# Side-chain edits in a minibinder against a Hyphomonas GDSL family lipase

Target, a GDSL family lipase from Hyphomonas (possibly a single domain): MVFLGDSLTAGFGLAAEEALPEQVANVLKAEGIEARVVNAGVSGDTTANGLARFDWSVTAANADMVVIALGANDYLMGITPELAKQNLSAIIQKAKDNNIDCILVDLQPRSAMEEGGRDAAFASIYPDLAAQFGLIYYPSLMNGVENQPDLLQSDGLHPTSQGVRVMAENLAHFLEPVIERYE

Starting minibinder, 63 residues: SKTEEEKEVEEKVEEYREAYENGDEEKREEVFYEVDEEFNDDQKEEFYNRAKEVAEEIRGPLF

Here is the predicted structure of the unmutated complex.
């Protein structure tokens, strides 16, 4: 299982073993499930960056499954919803062409400063692609960590190691039935 | 030539910076459309990496 993502995947400011993919594996192991994880997170990456490195980061890792957690930086950098969706579609298509199953992780921007328009278009990307490609869909990566200052680093953006453990518990429990299908 | 391609990337990065600094969201989005239509893959990769740096300078950390 390869995690293709940004700093939320890479574990910005944390030790390598404290990063999200590693903690997901730890939670699964505690439940008696062995899953090999590969952390392919790169801080600051957009969907365009993820697409450009898909072959190296995902296919070369001999993945049978990819967890796609990109798009938050697209929103923050002002990339259009249409281009972000186009890039995610291309990533999903590359996975399909290589017989790699996709889990699409929603990183919806939760900005209180923008309503309707661009926010609504960005919000629709993930359920639209999940429906179009028949993907397994995880709707809220930062569930339980948003607006929790004790779970965020001093930048108010990146989770602490405890924040990552909250995210990893939620995601691992979602993944349990998915992984059991792969044996 | 690579020098011409690199110069085109630098010009778009500066257009992106100016739009971001001025709060011109429409111009900022327009830059990304132009990059998608006009740049080859190497130019796109360089532009996105440079644009990431610009965004971090202006707004602070990204994900």

The site includes a ridge formed by target L76–T80, polar residues around target D45, and a pocket lined by target D6, L8, A72 and L157. The binder's three helices lie around the ridge, and its C-terminal loop reaches the pocket.

All structures and changes in binding are computed, not measured. Every edit is in the binder, and each mutant is compared with the baseline, the best design up to that point.

## 1. F32→L, N49→V and L62→G

If tested, this mutant should come out far behind the baseline. In the starting design, binder F32 (helix 2) rests on target G78 and I79, while binder N49 (helix 3) only grazes the target's own N49. Binder L62, in the terminal loop, covers target L76 and M77. Glycine removes that cover and may loosen the loop, but the mutant has no reliable pose and the edits cannot be separated.

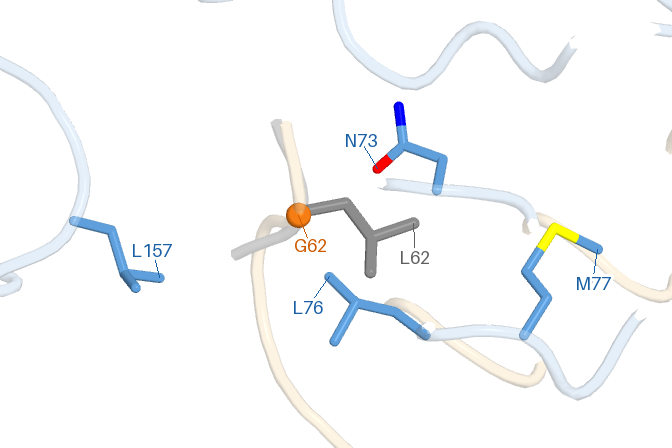
L62→G near target N73, L76, M77 and L157, with the old side chain gray, the new one orange and target residues blue. Only one of the repeated predictions is pictured each time, with dashes for its possible hydrogen bonds; some don't hold up in repeat predictions, and the text doesn't count them.

## 2. Y16→W and F32→W

The predicted verdict on this pair is detrimental. Binder Y16 (helix 1) hydrogen-bonds to the backbone of target M77, and tryptophan lacks its hydroxyl. At binder position 32, the larger ring may crowd target G78 and I79. Both explanations are inferences, since the complex is not modelled with confidence.

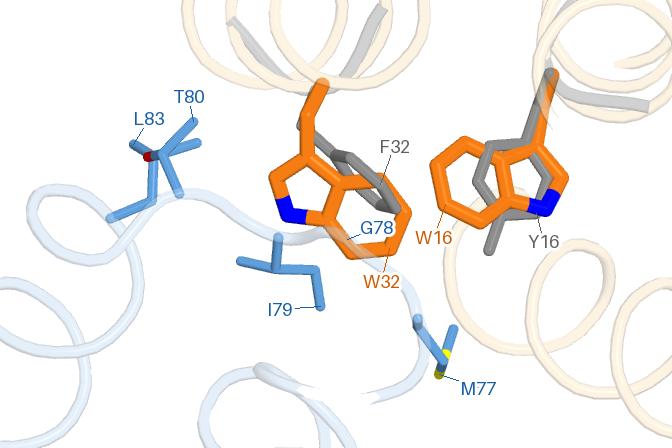
F32→W and Y16→W, laid onto the earlier design's pose, with target M77, G78, I79, T80 and L83.

## 3. Y33→S, L62→Q and F63→L

These edits appear to compromise predicted binding severely, leaving no dependable pose. In the baseline, binder Y33 (helix 2) lies against target T80 and L83 and hydrogen-bonds to target E82. Binder F63 occupies the pocket, touching target D6, L8, A72, L76, M142 and L157. The mutant removes both rings and puts a polar amide in place of binder L62, so lost nonpolar packing is a plausible cause.

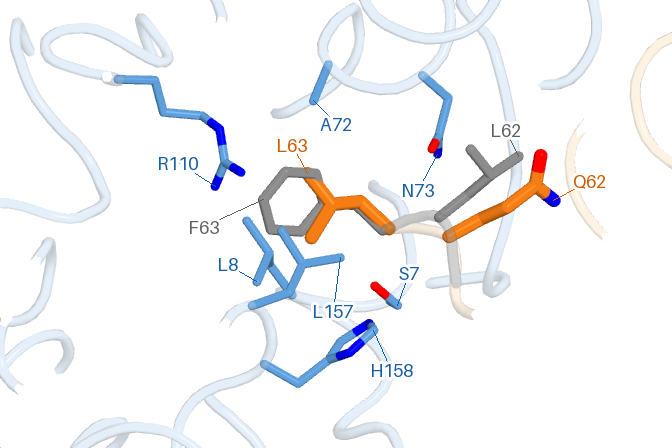
F63→L and L62→Q with target S7, L8, A72, N73, L157 and H158.

## 4. F32→L

Alone, F32→L is expected to fall behind the baseline. Its placement is uncertain, but a flat ring probably covers the exposed backbone at target G78 better than branched leucine does. The loss is smaller than in mutant 1, suggesting that N49→V, L62→G or both add to the damage there.

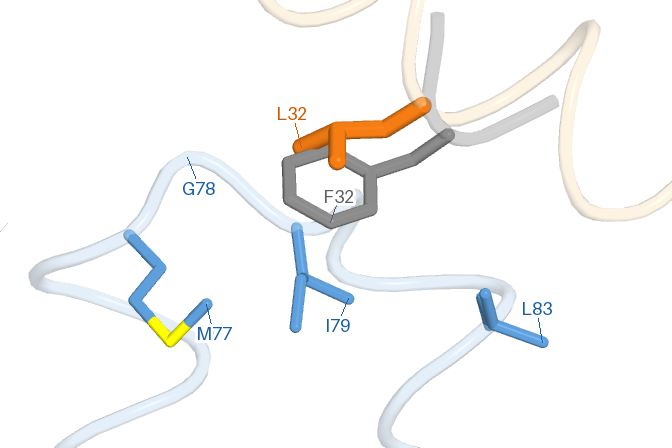
F32→L with target M77, G78, I79 and L83.

## 5. E29→Q, F32→L and Y33→F

The computed verdict is unfavorable. Binder E29 (helix 2) packs against target T80 and forms a salt bridge with target R118, which neutral glutamine cannot reproduce. Y33→F removes the hydroxyl that reaches target E82. No trustworthy pose emerges, and because F32→L is already harmful alone, little can be concluded about its companions.

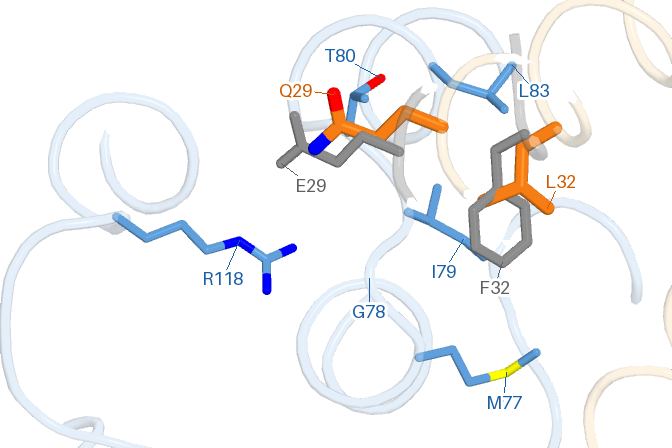
F32→L and E29→Q with target G78, I79, T80, L83 and R118.

## 6. E29→T, N49→H and A51→K

This combination appears to weaken predicted binding greatly. Threonine is short and uncharged, so it cannot keep the salt bridge to target R118. In helix 3, binder N49 and A51 only brush target N49 and M77, respectively, and larger side chains may not fit there. Without a convincing pose, any of these could be responsible.

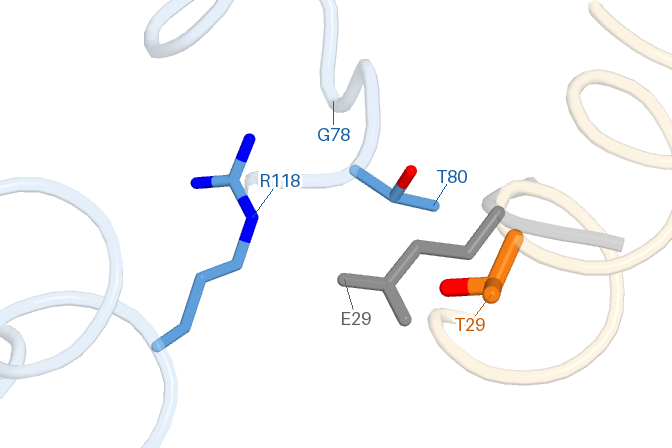
E29→T, laid onto the earlier design's pose, with target G78, T80 and R118.

## 7. Y33→L and E45→L

This mutant should come out ahead of the baseline if tested. Binder L33 retains the contact with target T80 but gives up those with E82 and L83. Binder position 45 (helix 3), previously without a stable contact, now just reaches target N49. Elsewhere, binder F32 gains packing on target M77, and binder F63 gains a backbone-to-backbone hydrogen bond with target S7. The binder may be seated more closely, though neither edit can be credited alone. Both are carried forward.

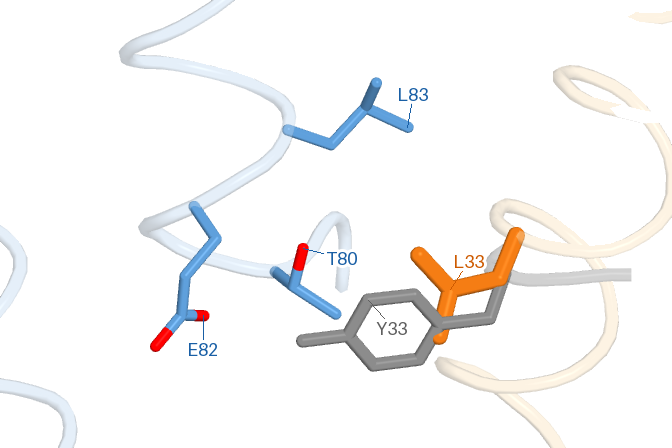
Y33→L with target T80, E82 and L83.

## 8. L62→F

The modelled verdict on L62→F is strongly detrimental, and the pose becomes unreliable. Binder L62 fits against target L76 and M77 while its backbone hydrogen-bonds to target H158. A rigid ring may displace this part of the loop. With the glycine and glutamine mutants, this suggests that shape matters here as well as hydrophobicity.

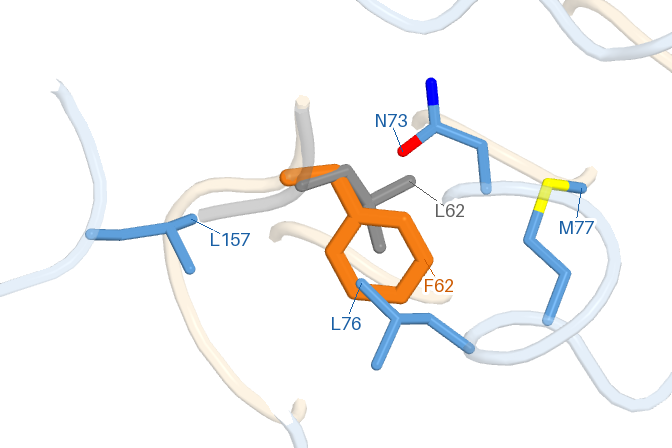
L62→F with target N73, L76, M77 and L157.

## 9. R59→K

R59→K appears to reduce predicted binding. Binder R59 (helix 3) packs against target L76, whereas lysine makes no lasting target contact. Binder Y48 also loses a contact that it makes in the baseline with target T46. Because the charge is unchanged, arginine's reach and flat guanidinium group are probably what count.

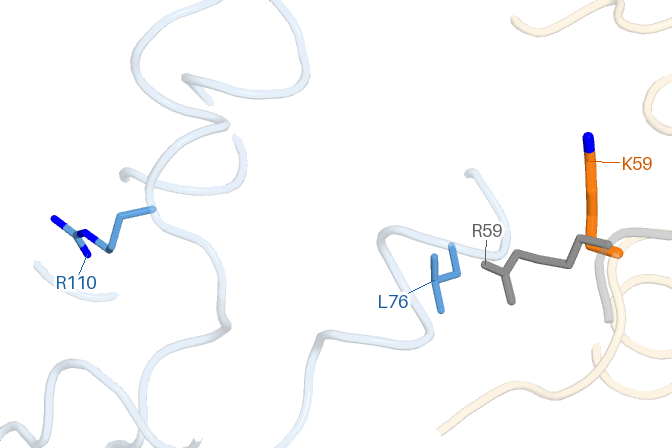
R59→K with target L76 and R110.

## 10. Y20→W, N49→D and F63→Y

These edits together are expected to outperform the baseline. Binder position 20 (helix 1) trades a hydrogen bond to the backbone of target L76 for packing on M77. Binder D49 no longer grazes the target, and binder R28 leaves target G78. Binder Y63 keeps the pocket contacts of phenylalanine, including backbone hydrogen bonds to target S7, G44 and N73, with no new bond evident for its hydroxyl. The source of the gain is unresolved, and all three edits enter the baseline.

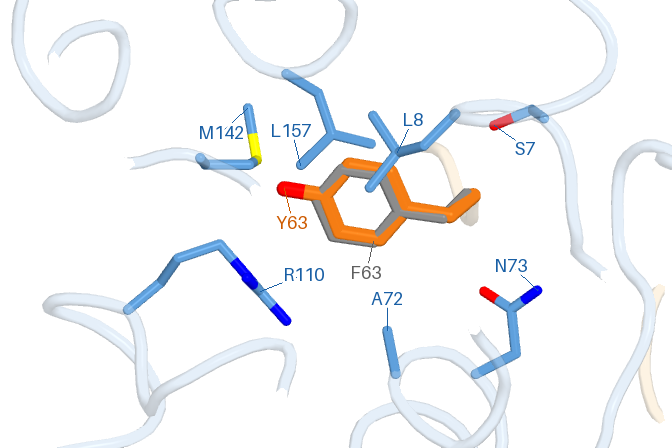
F63→Y with target S7, L8, A72, N73, M142 and L157.

## 11. R59→W and Y63→H

The prediction for this pair is strongly unfavorable. Binder W59 still touches target L76. Binder H63 preserves the backbone hydrogen bonds but loses packing on target L76 and M142. The smaller, more polar ring probably fills the pocket less well, although a cost from tryptophan cannot be excluded.

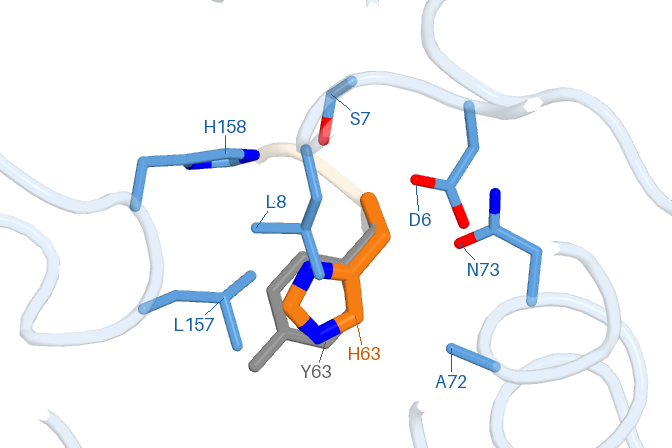
Y63→H with target D6, S7, L8, A72, N73 and L157.

## 12. L33→F and Y63→K

These edits appear to undermine predicted binding sharply, and no pose is well supported. L33→F returns a ring to the position beside target T80. Y63→K replaces the pocket's aromatic occupant with a flexible, charged chain, likely a poor match for target L8, A72 and L157. Neither effect is isolated.

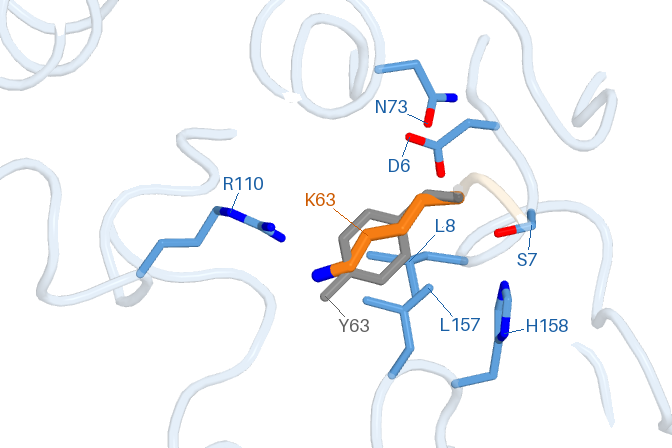
Y63→K with target D6, S7, L8, N73, L157 and H158.

## 13. E29→H, R59→L and Y63→D

If tested, this mutant should trail the baseline by a wide margin. Binder H29 packs on target G78 and T80 and hydrogen-bonds to the G78 backbone, but the R118 salt bridge is gone. Binder L59 still meets target L76. Binder D63 keeps its backbone hydrogen bonds, yet packs only on target A72.

Other contacts shift too. Binder W20, Y48 and L62 lose target M77, T46 and L76, respectively, while binder P61 and L62 gain target F12 and G44. As in mutant 11, the backbone bonds seem insufficient when the pocket is underfilled.

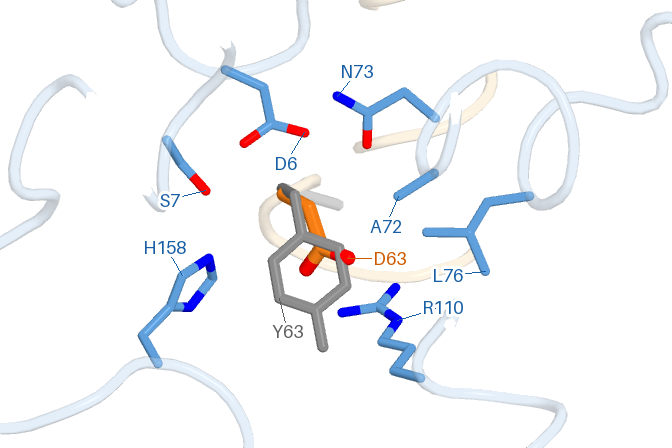
Y63→D with target D6, S7, A72, N73, L76 and H158.

## 14. I58→F

The computed verdict on I58→F is beneficial. Neither side chain at this helix 3 position makes a stable target contact, and binder W20 loses its packing on target M77. The contacts therefore do not explain the gain, which might arise from packing within the binder. The edit is carried forward.

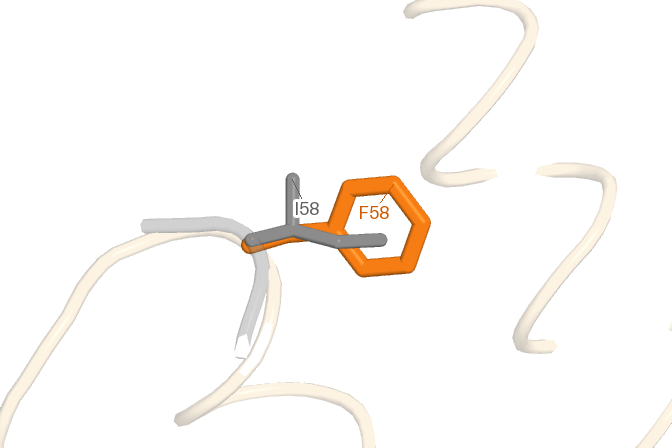
I58→F, with no target residue close enough to be drawn.

## 15. E25→D, D41→L and R50→Q

These edits appear neutral for predicted binding. Binder E25 (helix 2) and binder D41 and R50 (helix 3) have no persistent target contacts. Of their replacements, only L41 reaches the target, lightly touching A52. This is consistent with peripheral positions, and the baseline is unchanged.

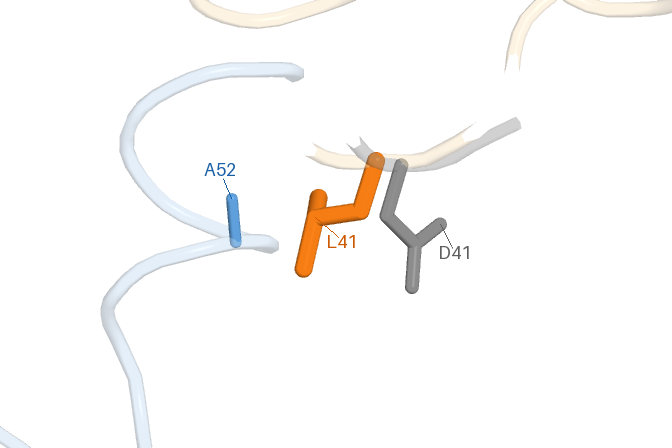
D41→L with target A52.

## 16. Y16→W, E29→Q and R59→A

This mutant is expected to rank well below the baseline. Binder W16 packs on target M77 but loses the hydrogen bond to its backbone. Binder Q29 keeps target T80 and bonds to the G78 backbone instead of pairing with R118, while binder A59 no longer reaches target L76.

Helix 2 seems to shift: binder F32, L33 and D36 lose target G78, T80 and L83, respectively. New contacts do not compensate, namely binder W20 with target M77, binder F32 with target L83, and a salt bridge from binder E25 to target R118. No single edit can be blamed.

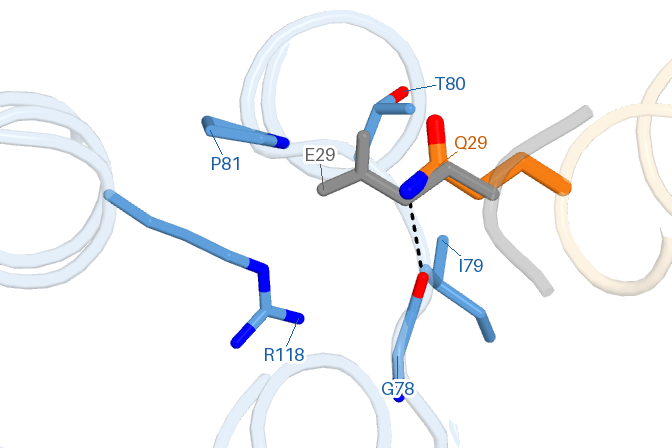
E29→Q with target G78, I79, T80, P81 and R118.

## Final design and preferences of the site

The best design is mutant 14, which carries Y20→W, Y33→L, E45→L, N49→D, I58→F and F63→Y. It is predicted to bind far better than the starting design, and its interface is modelled with confidence.

Final sequence: SKTEEEKEVEEKVEEYREAWENGDEEKREEVFLEVDEEFNDDQKLEFYDRAKEVAEEFRGPLY

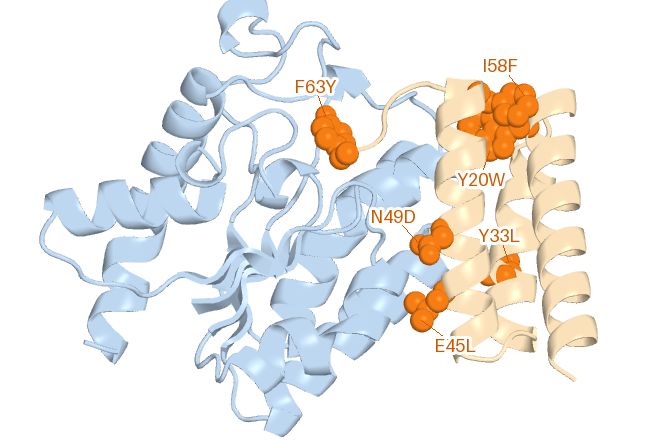
The whole final complex, with the target pale blue, the binder pale orange and side chains that differ from the start as orange spheres.

The predictions favor phenylalanine or tyrosine at binder position 63, filling the pocket at target L8, A72 and L157 while its backbone bonds to target S7, G44 and N73. Along the target's L76–T80 ridge, they favor binder F32, L62 and R59, each supported by a single-edit mutant. Leucine suffices at binder position 33, and phenylalanine is preferred at 58 for reasons the interface does not reveal.

Evidence is less direct for binder Y16, which bonds to the target M77 backbone, and binder E29, which pairs with target R118, because both change only alongside other edits. Binder D36 on target L83, Y48 on target T46, A48 and I79, and K52 paired with target D45 complete the interface but are never varied.

The predictions disfavor smaller or charged side chains at binder position 63, although these too occur only in combinations. They also disfavor seemingly conservative swaps on the ridge: leucine at binder position 32, lysine at 59 and phenylalanine at 62.